A minibinder against an antitoxin Xre-like helix-turn-helix domain

The surface this binder covers is mostly helical: a stretch of leucine, valine, isoleucine and phenylalanine side chains, interrupted by a loop and accompanied by polar and charged residues. It belongs to an antitoxin Xre-like helix-turn-helix domain-containing protein from Gammaproteobacteria. All structures and binding effects described here are computed rather than measured, so they may be mistaken.

Target sequence: MSANFEQLLQPHSTEPGSLLPVIFNIFSLWRLTGQQQMTLLGLSNEKTLYNWKNQPEKAKLTRDCLERASYILGIHRALQILFPDEAQSDQWVHVVNDNPLFDGSAPVDKMLGGLVVDLAVVREHLDSQLS

Starting binder, 70 residues: MRRYEWMAKAIVEAMIKAYGDEFEEYLRRLRDDEEALYELVRRFVEEQFPGSLLEDDLREIVREIRKELR

Co-folded model of the target and the binder:
């Protein structure tokens, strides 16, 4: 690596998995099972999840998975703004919610619907409450 | 402030892994240039997870990074 760090301000690719530890820490705060984590990321192989946790810098994410990770991070950040109490913020996905979006279930049940749009609508819902 | 501390640490660790150990010294030189730090962090996050964080989120993360670079 050359010592010329001003080139680091130029657009060039970094491996998308470098920030996966942020995503996995969010999953830990939400106390999700491994299967739930796979569903949220769109993964079907437990070995992939295991490898990504052990060597995130080597992970190669599909576009689908990148979009899911982006929504997950956005959901977490919106919750931290909306709820001053960290415990309340981290528990929100598990608390039964009477908003019609969640149809009488916990938000995590909506997020576990398996589609990118299931995450996107939750992110949009939370963002709409940030003024 | 504790809300952003773990995320700031994770982002800094990821940048050092991506750009090398000499990058940490570069970050310390940018410590007093909040706008330069903001752009560096914003680009790094946007390249990996586009649209994940808003400007206000990134500014709070940068403030936490500056505290760690003291």
């Amino acid at each position: 690596m050359s010592a010329n760090f001003e080139q680091l301000l130029q657009p060039h690719s970094t491996e998308p998995g470098s920030l996966l530890p942020v995503i996995f820490n969010i999953f830990s705060l939400w106390r999700l099972t491994g299967q739930q984590q796979m569903t949220l990321l769109g993964l079907s192989n437990e070995k992939t999840l295991y490898n990504w946790k052990n060597q995130p810098e080597k992970a190669k994410l599909t576009r689908d998975c990148l979009e899911r990770a982006s929504y997950i991070l956005g959901i977490h950040r919106a919750l931290q703004i909306l709820f001053p109490d960290e415990a309340q913020s981290d528990q929100w996905v598990h608390v039964v919610n009477d908003n019609p979006l969640f149809d009488g279930s916990a938000p995590v049940d909506k997020m576990l619907g398996g589609l990118v749009v299931d995450l996107a609508v939750v992110r949009e819902h939370l963002d709409s409450q940030l003024s | 402030m504790r809300r952003y501390e773990w995320m700031a640490k994770a982002i800094v660790e990821a940048m050092i892994k991506a750009y090398g150990d000499e990058f940490e010294e570069y970050l310390r030189r940018l410590r007093d240039d909040e706008e330069a730090l903001y752009e560096l962090v914003r680009r790094f996050v946007e390249e990996q997870f586009p649209g994940s964080l808003l400007e206000d989120d990134l500014r709070e993360i940068v403030r936490e990074i500056r505290k760690e670079l003291r």

At the start, W6 and M7 in the binder's first helix lie against target V22 and its neighbors. The second helix covers target F5 and L8, the third meets target L9 and L19, and the following loop runs past target S70 and L73. In the fourth helix, binder D57 forms a salt bridge with target R77. Each step makes one or more swaps in the baseline, the best binder so far.

Step 1 examines L40K. Predicted binding is diminished by it. In the binder's third helix, leucine rests against target L9, whereas lysine forms a salt bridge with target E6. Binder Y19 also gains target P11, while binder F23 loses target L8. The new charge pair apparently fails to repay the lost hydrophobic packing, so L40 stays.

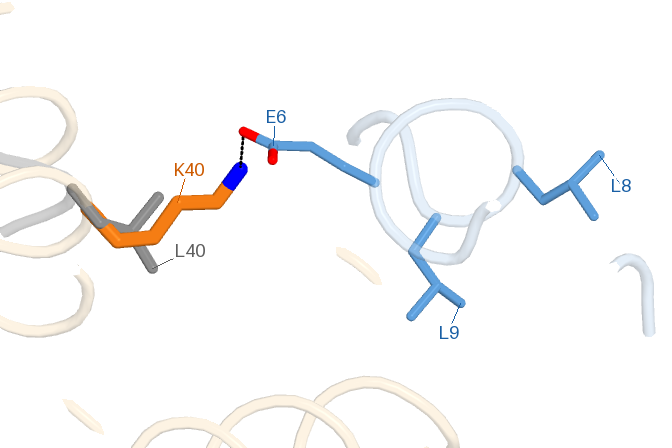
L40K beside target E6, L8 and L9, with the old side chain gray, the new one orange and target residues blue. Here and below, any dashes link polar atoms that lie close in one sampled model; the text goes by what most predictions agree on, which may be fewer bonds.

In step 2, Q48L/F49Y/S52T, taken together, appears to disfavor predicted binding. Binder Q48 hydrogen-bonds to the backbone of target S18 and L19. In the binder's loop, F49 sits among target L19, I23, L66, A69 and S70, and S52 meets target S70, L73 and R123. The variant cannot be placed reliably on the target, and no single swap can be blamed. All three are dropped.

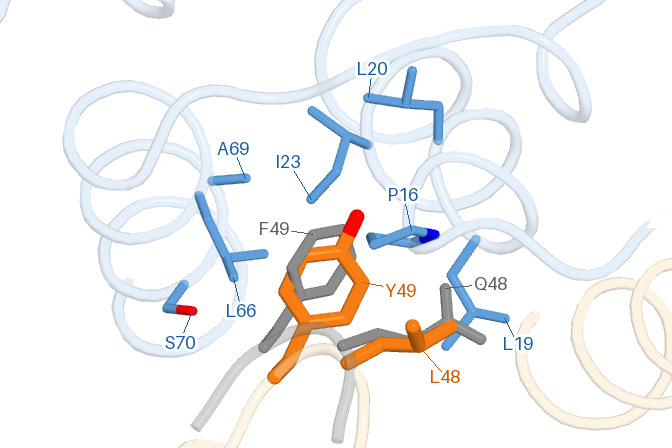
F49Y and Q48L near target L19, I23, L66, A69 and S70.

In terms of predicted binding, Q48Y in step 3 is a large setback from the baseline. Tyrosine replaces the slim amide that reaches the backbone of target S18 and L19. A bulky ring may fit poorly there, though the variant has no dependable bound structure to confirm this.

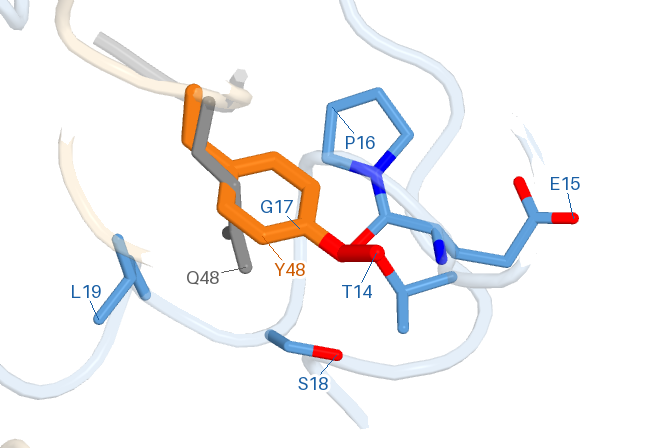
Q48Y beside the target stretch from T14 to L19.

In step 4, E22W seems to diminish computed affinity. Glutamate in the binder's second helix leans on target F5, while tryptophan lies against target L8 instead. The larger, more hydrophobic side chain merely trades partners, which may be why it brings no benefit. E22 remains.

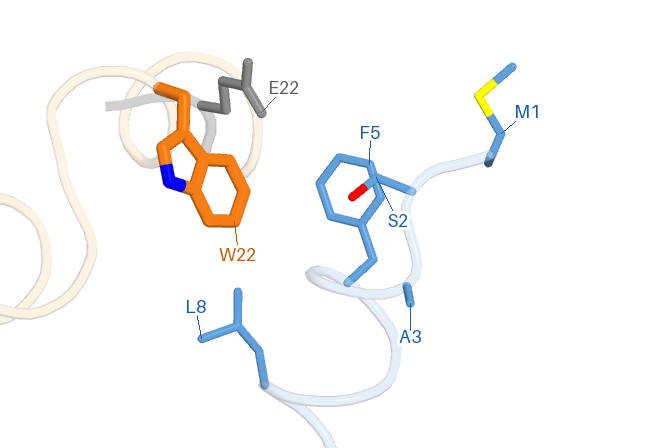
E22W near target M1, S2, A3, F5 and L8.

Step 5 examines Q48F. Modelled binding is weakened by it. Phenylalanine cannot make glutamine's side-chain hydrogen bonds to target S18 and L19, and the binder's placement again becomes uncertain. Together with tyrosine, it suggests that aromatic rings suit this position poorly.

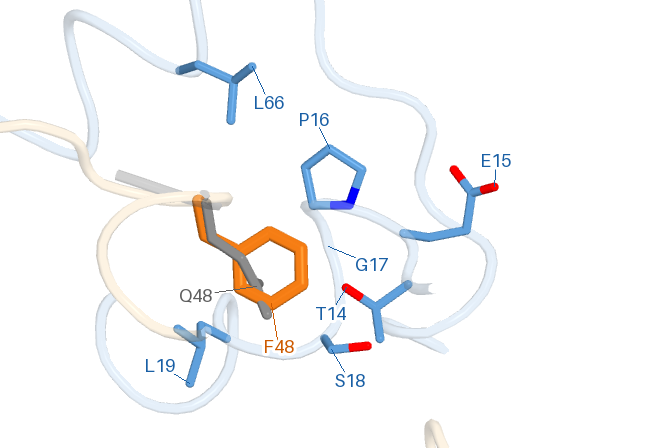
Q48F with target T14 through L19, and L66.

Taken on its own, F49R in step 6 is predicted to disfavor binding strongly. Phenylalanine occupies a largely nonpolar patch that includes target L19, I23 and L66. No reliable complex emerges with arginine, plausibly because burying a charge there means shedding water without gaining a partner. The baseline stands.

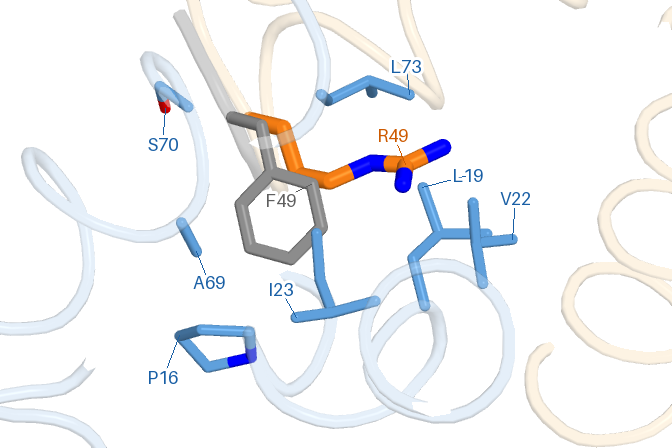
F49R laid onto the earlier pose, among target L19, I23, A69, S70 and L73.

In step 7, A10L is an improvement over the baseline in predicted binding. Alanine in the binder's first helix only grazes target V22, but leucine reaches target P21, V22 and N25. It probably fills space that a methyl group leaves open, extending the hydrophobic contact beside binder W6. A10L is carried forward.

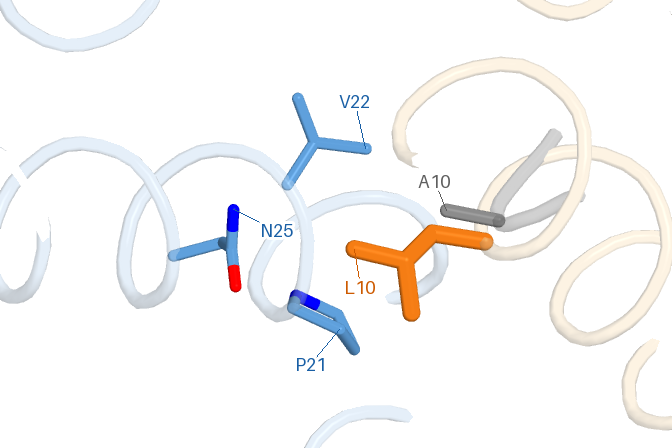
A10L facing target P21, V22 and N25.

In step 8, A18V/D21E/L54E seems to enhance modelled affinity. Both before and after, binder position 18 just brushes target S18, position 21 has no lasting target contact, and position 54 lies against target R77. Binder Q48 loses its packing against target S18. Glutamate near arginine could be electrostatically helpful, but the contacts do not explain the gain or single out a swap. All three join the baseline.

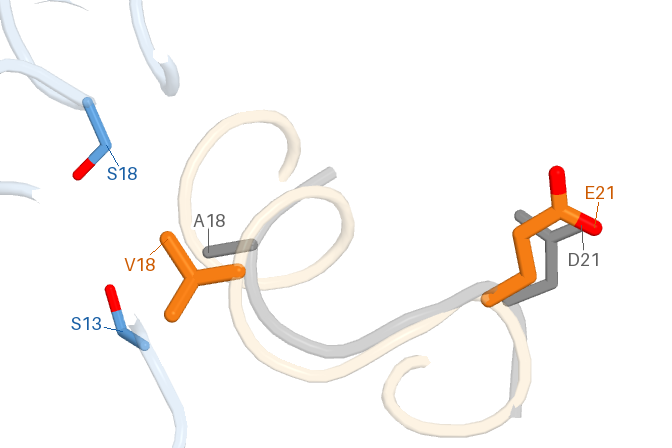
A18V and D21E with target S13 and S18.

Step 9 examines A14R. Predicted binding is greatly diminished by it. Alanine in the binder's first helix sits directly against target S18, and the arginine variant finds no trustworthy position on the target. There is probably too little room for a long, charged side chain, and A14 is retained.

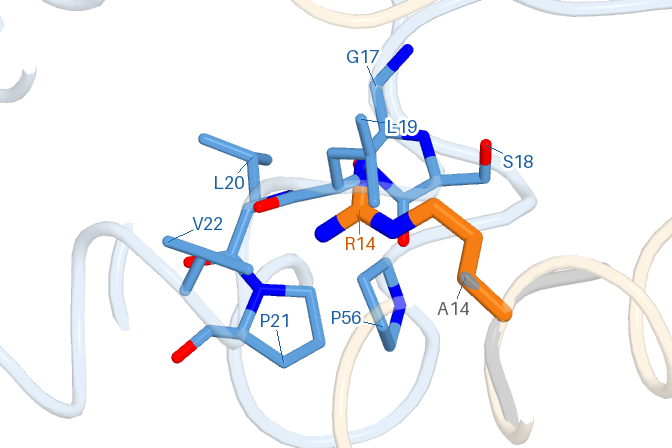
A14R laid onto the earlier pose, near target G17 through V22, and P56.

Taken as a group, R2H/Y19H/P50H in step 10 appears to disfavor computed binding strongly. In the baseline, binder R2 has no regular partner, binder Y19 rests on target L8, and binder P50 skims target S70. The variant's bound arrangement is unresolved. Losing tyrosine's packing or proline's loop stiffness could matter, but the effects cannot be separated. None is kept.

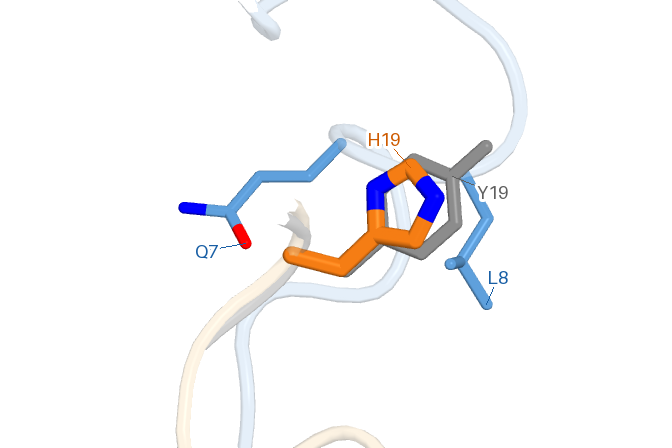
Y19H laid onto the earlier pose, beside target Q7 and L8.

In terms of expected binding, L10M in step 11 falls behind the baseline. Methionine touches target P21, V22 and N25 just as leucine does, and binder F44 and Q48 even gain contacts with target T14 and S18, respectively. The contacts alone do not account for the loss. Leucine's branched, less flexible shape may fit better, and it stays.

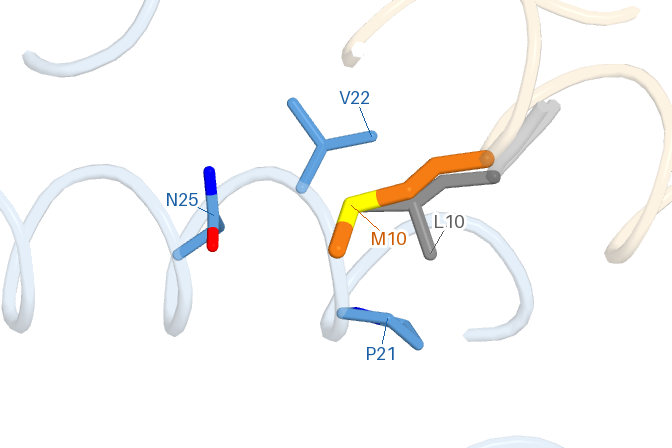
L10M facing target P21, V22 and N25.

In step 12, K17E seems to reduce predicted affinity sharply. Lysine in the binder's first helix lies against target E57. Reversing its charge would bring two acidic groups together, so repulsion is a reasonable explanation, although the variant cannot be positioned with confidence. The swap is discarded.

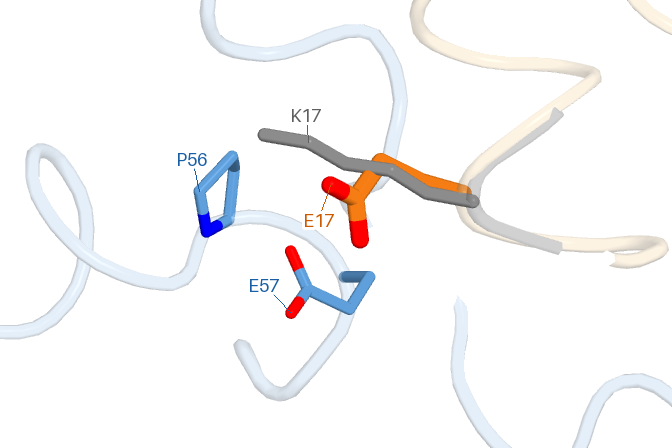
K17E laid onto the earlier pose, near target P56 and E57.

Step 13 examines W6L. Computed binding is much weaker with it. Tryptophan in the binder's first helix spreads across target V22, N25, I26, L29 and H76, while the leucine variant yields no convincing complex. Leucine is hydrophobic too, but probably too small to span that patch. W6 remains.

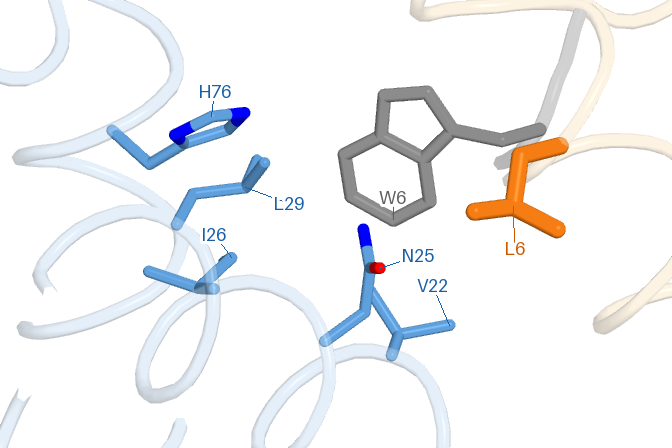
W6L among target V22, N25, I26, L29 and H76.

Taken on its own, F49T in step 14 appears roughly neutral for predicted binding. Of phenylalanine's partners, threonine keeps only target L66, and the binder shifts. Binder W6 leaves target V22, N25 and L29 and gains S70. Binder M7 meets target R63, which also comes close to the like-charged binder R3. The tie thus involves a different arrangement and does not show that threonine does phenylalanine's job. The baseline is unchanged.

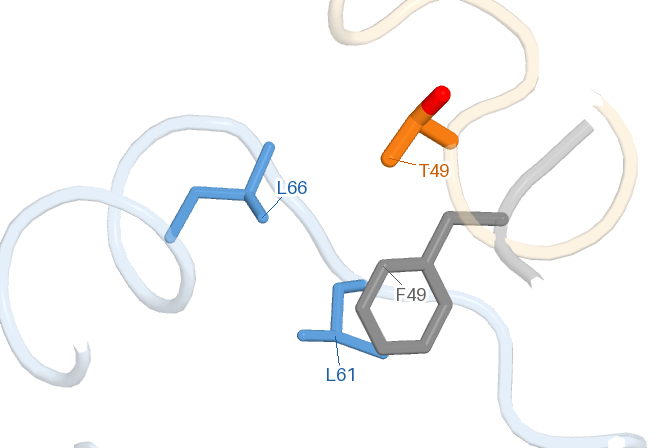
F49T near target L61 and L66, with the old binder laid onto the new pose.

In terms of predicted binding, F49L in step 15 improves on the baseline. Leucine keeps target L19 and A69 while giving up I23, L66 and S70, and the backbone of neighboring binder P50 gains a hydrogen bond to target S70. A smaller hydrophobic side chain may let the loop settle while still covering the patch. F49L is carried forward.

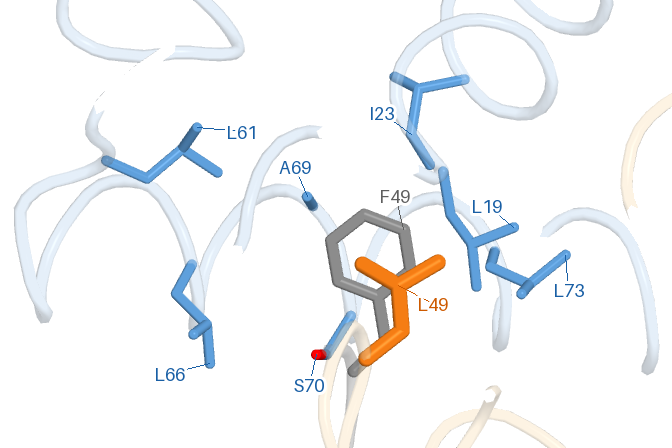
F49L among target L19, I23, L66, A69 and S70.

In step 16, K67E seems to lower modelled affinity. Neither side chain at this position in the binder's fourth helix keeps in touch with the target, so the contacts offer no explanation. Overall charge or helix stability might be involved. K67 stays.

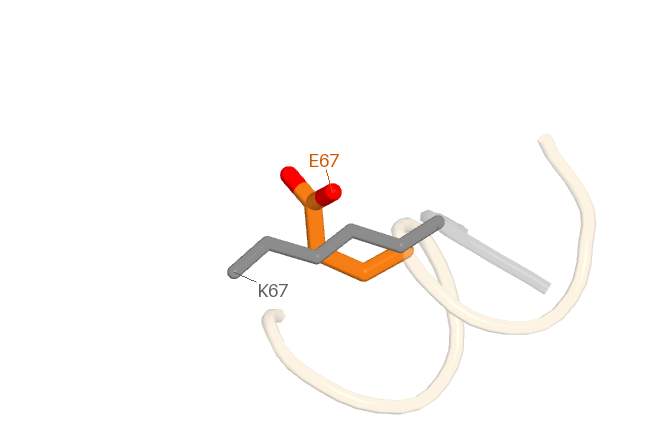
K67E, with no target residue close enough to be drawn.

Step 17 examines Y19F/F23Y/Q48P. Predicted binding is severely diminished by it. Binder position 19 goes from resting on target L8 and L9 to grazing L8 and T14, and position 23 loses target F5. Proline at binder position 48 keeps target P16 and L19 and adds T14, but may strain the third helix. Lost packing and helix strain could both contribute, and the set is dropped.

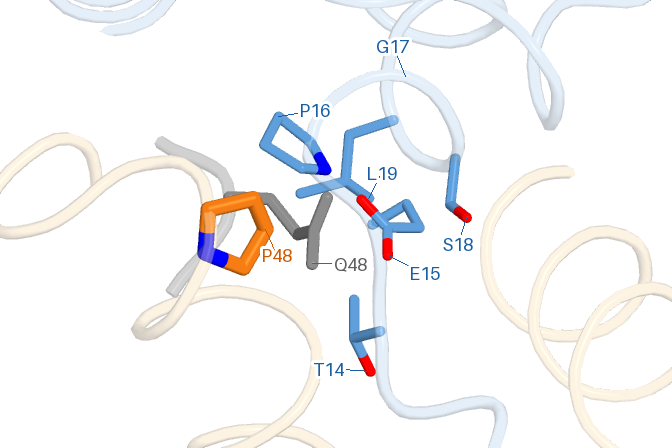
Q48P beside the target stretch from T14 to L19.

The best design is the baseline from step 15, carrying A10L/A18V/D21E/F49L/L54E. Its predicted binding is far better than the starting binder's, and its interface is modelled with confidence.

Final binder: MRRYEWMAKLIVEAMIKVYGEEFEEYLRRLRDDEEALYELVRRFVEEQLPGSLEEDDLREIVREIRKELR

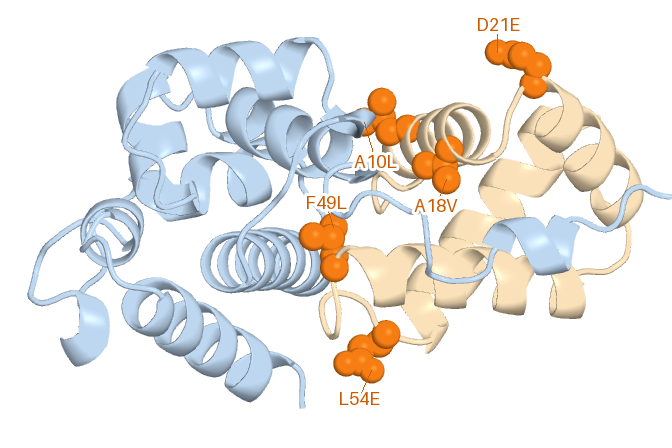
The whole final complex, with the target pale blue, the binder pale orange and side chains that differ from the start as orange spheres.

The predictions favor a binder whose hydrophobic side chains are sized to each patch. Its first helix does best with a broad tryptophan at 6, leucine at 10 over target P21, V22 and N25, and a small alanine at 14 against target S18. At binder position 49, leucine against target L19 and A69 fares best among the residues tried. Binder Y19, F23, Y26 and L40 cover target F5, L8 and L9, while binder F44, V45 and Q48 surround target L19. Glutamine remains the preferred choice at 48, although its starting hydrogen bonds are absent from the final model.

Around this core, the favored design keeps binder K17 positive, places binder E54 and D57 against target R77, and pairs binder R3 with target Q80 and D90. Its loop backbone at P50 and G51 hydrogen-bonds to target S70 and R123. In the binder, the predictions argue against long positive side chains at 14, 40 and 49, aromatic rings at 48, tryptophan at 22, leucine at 6, methionine at 10, and charge reversal at 17 or 67.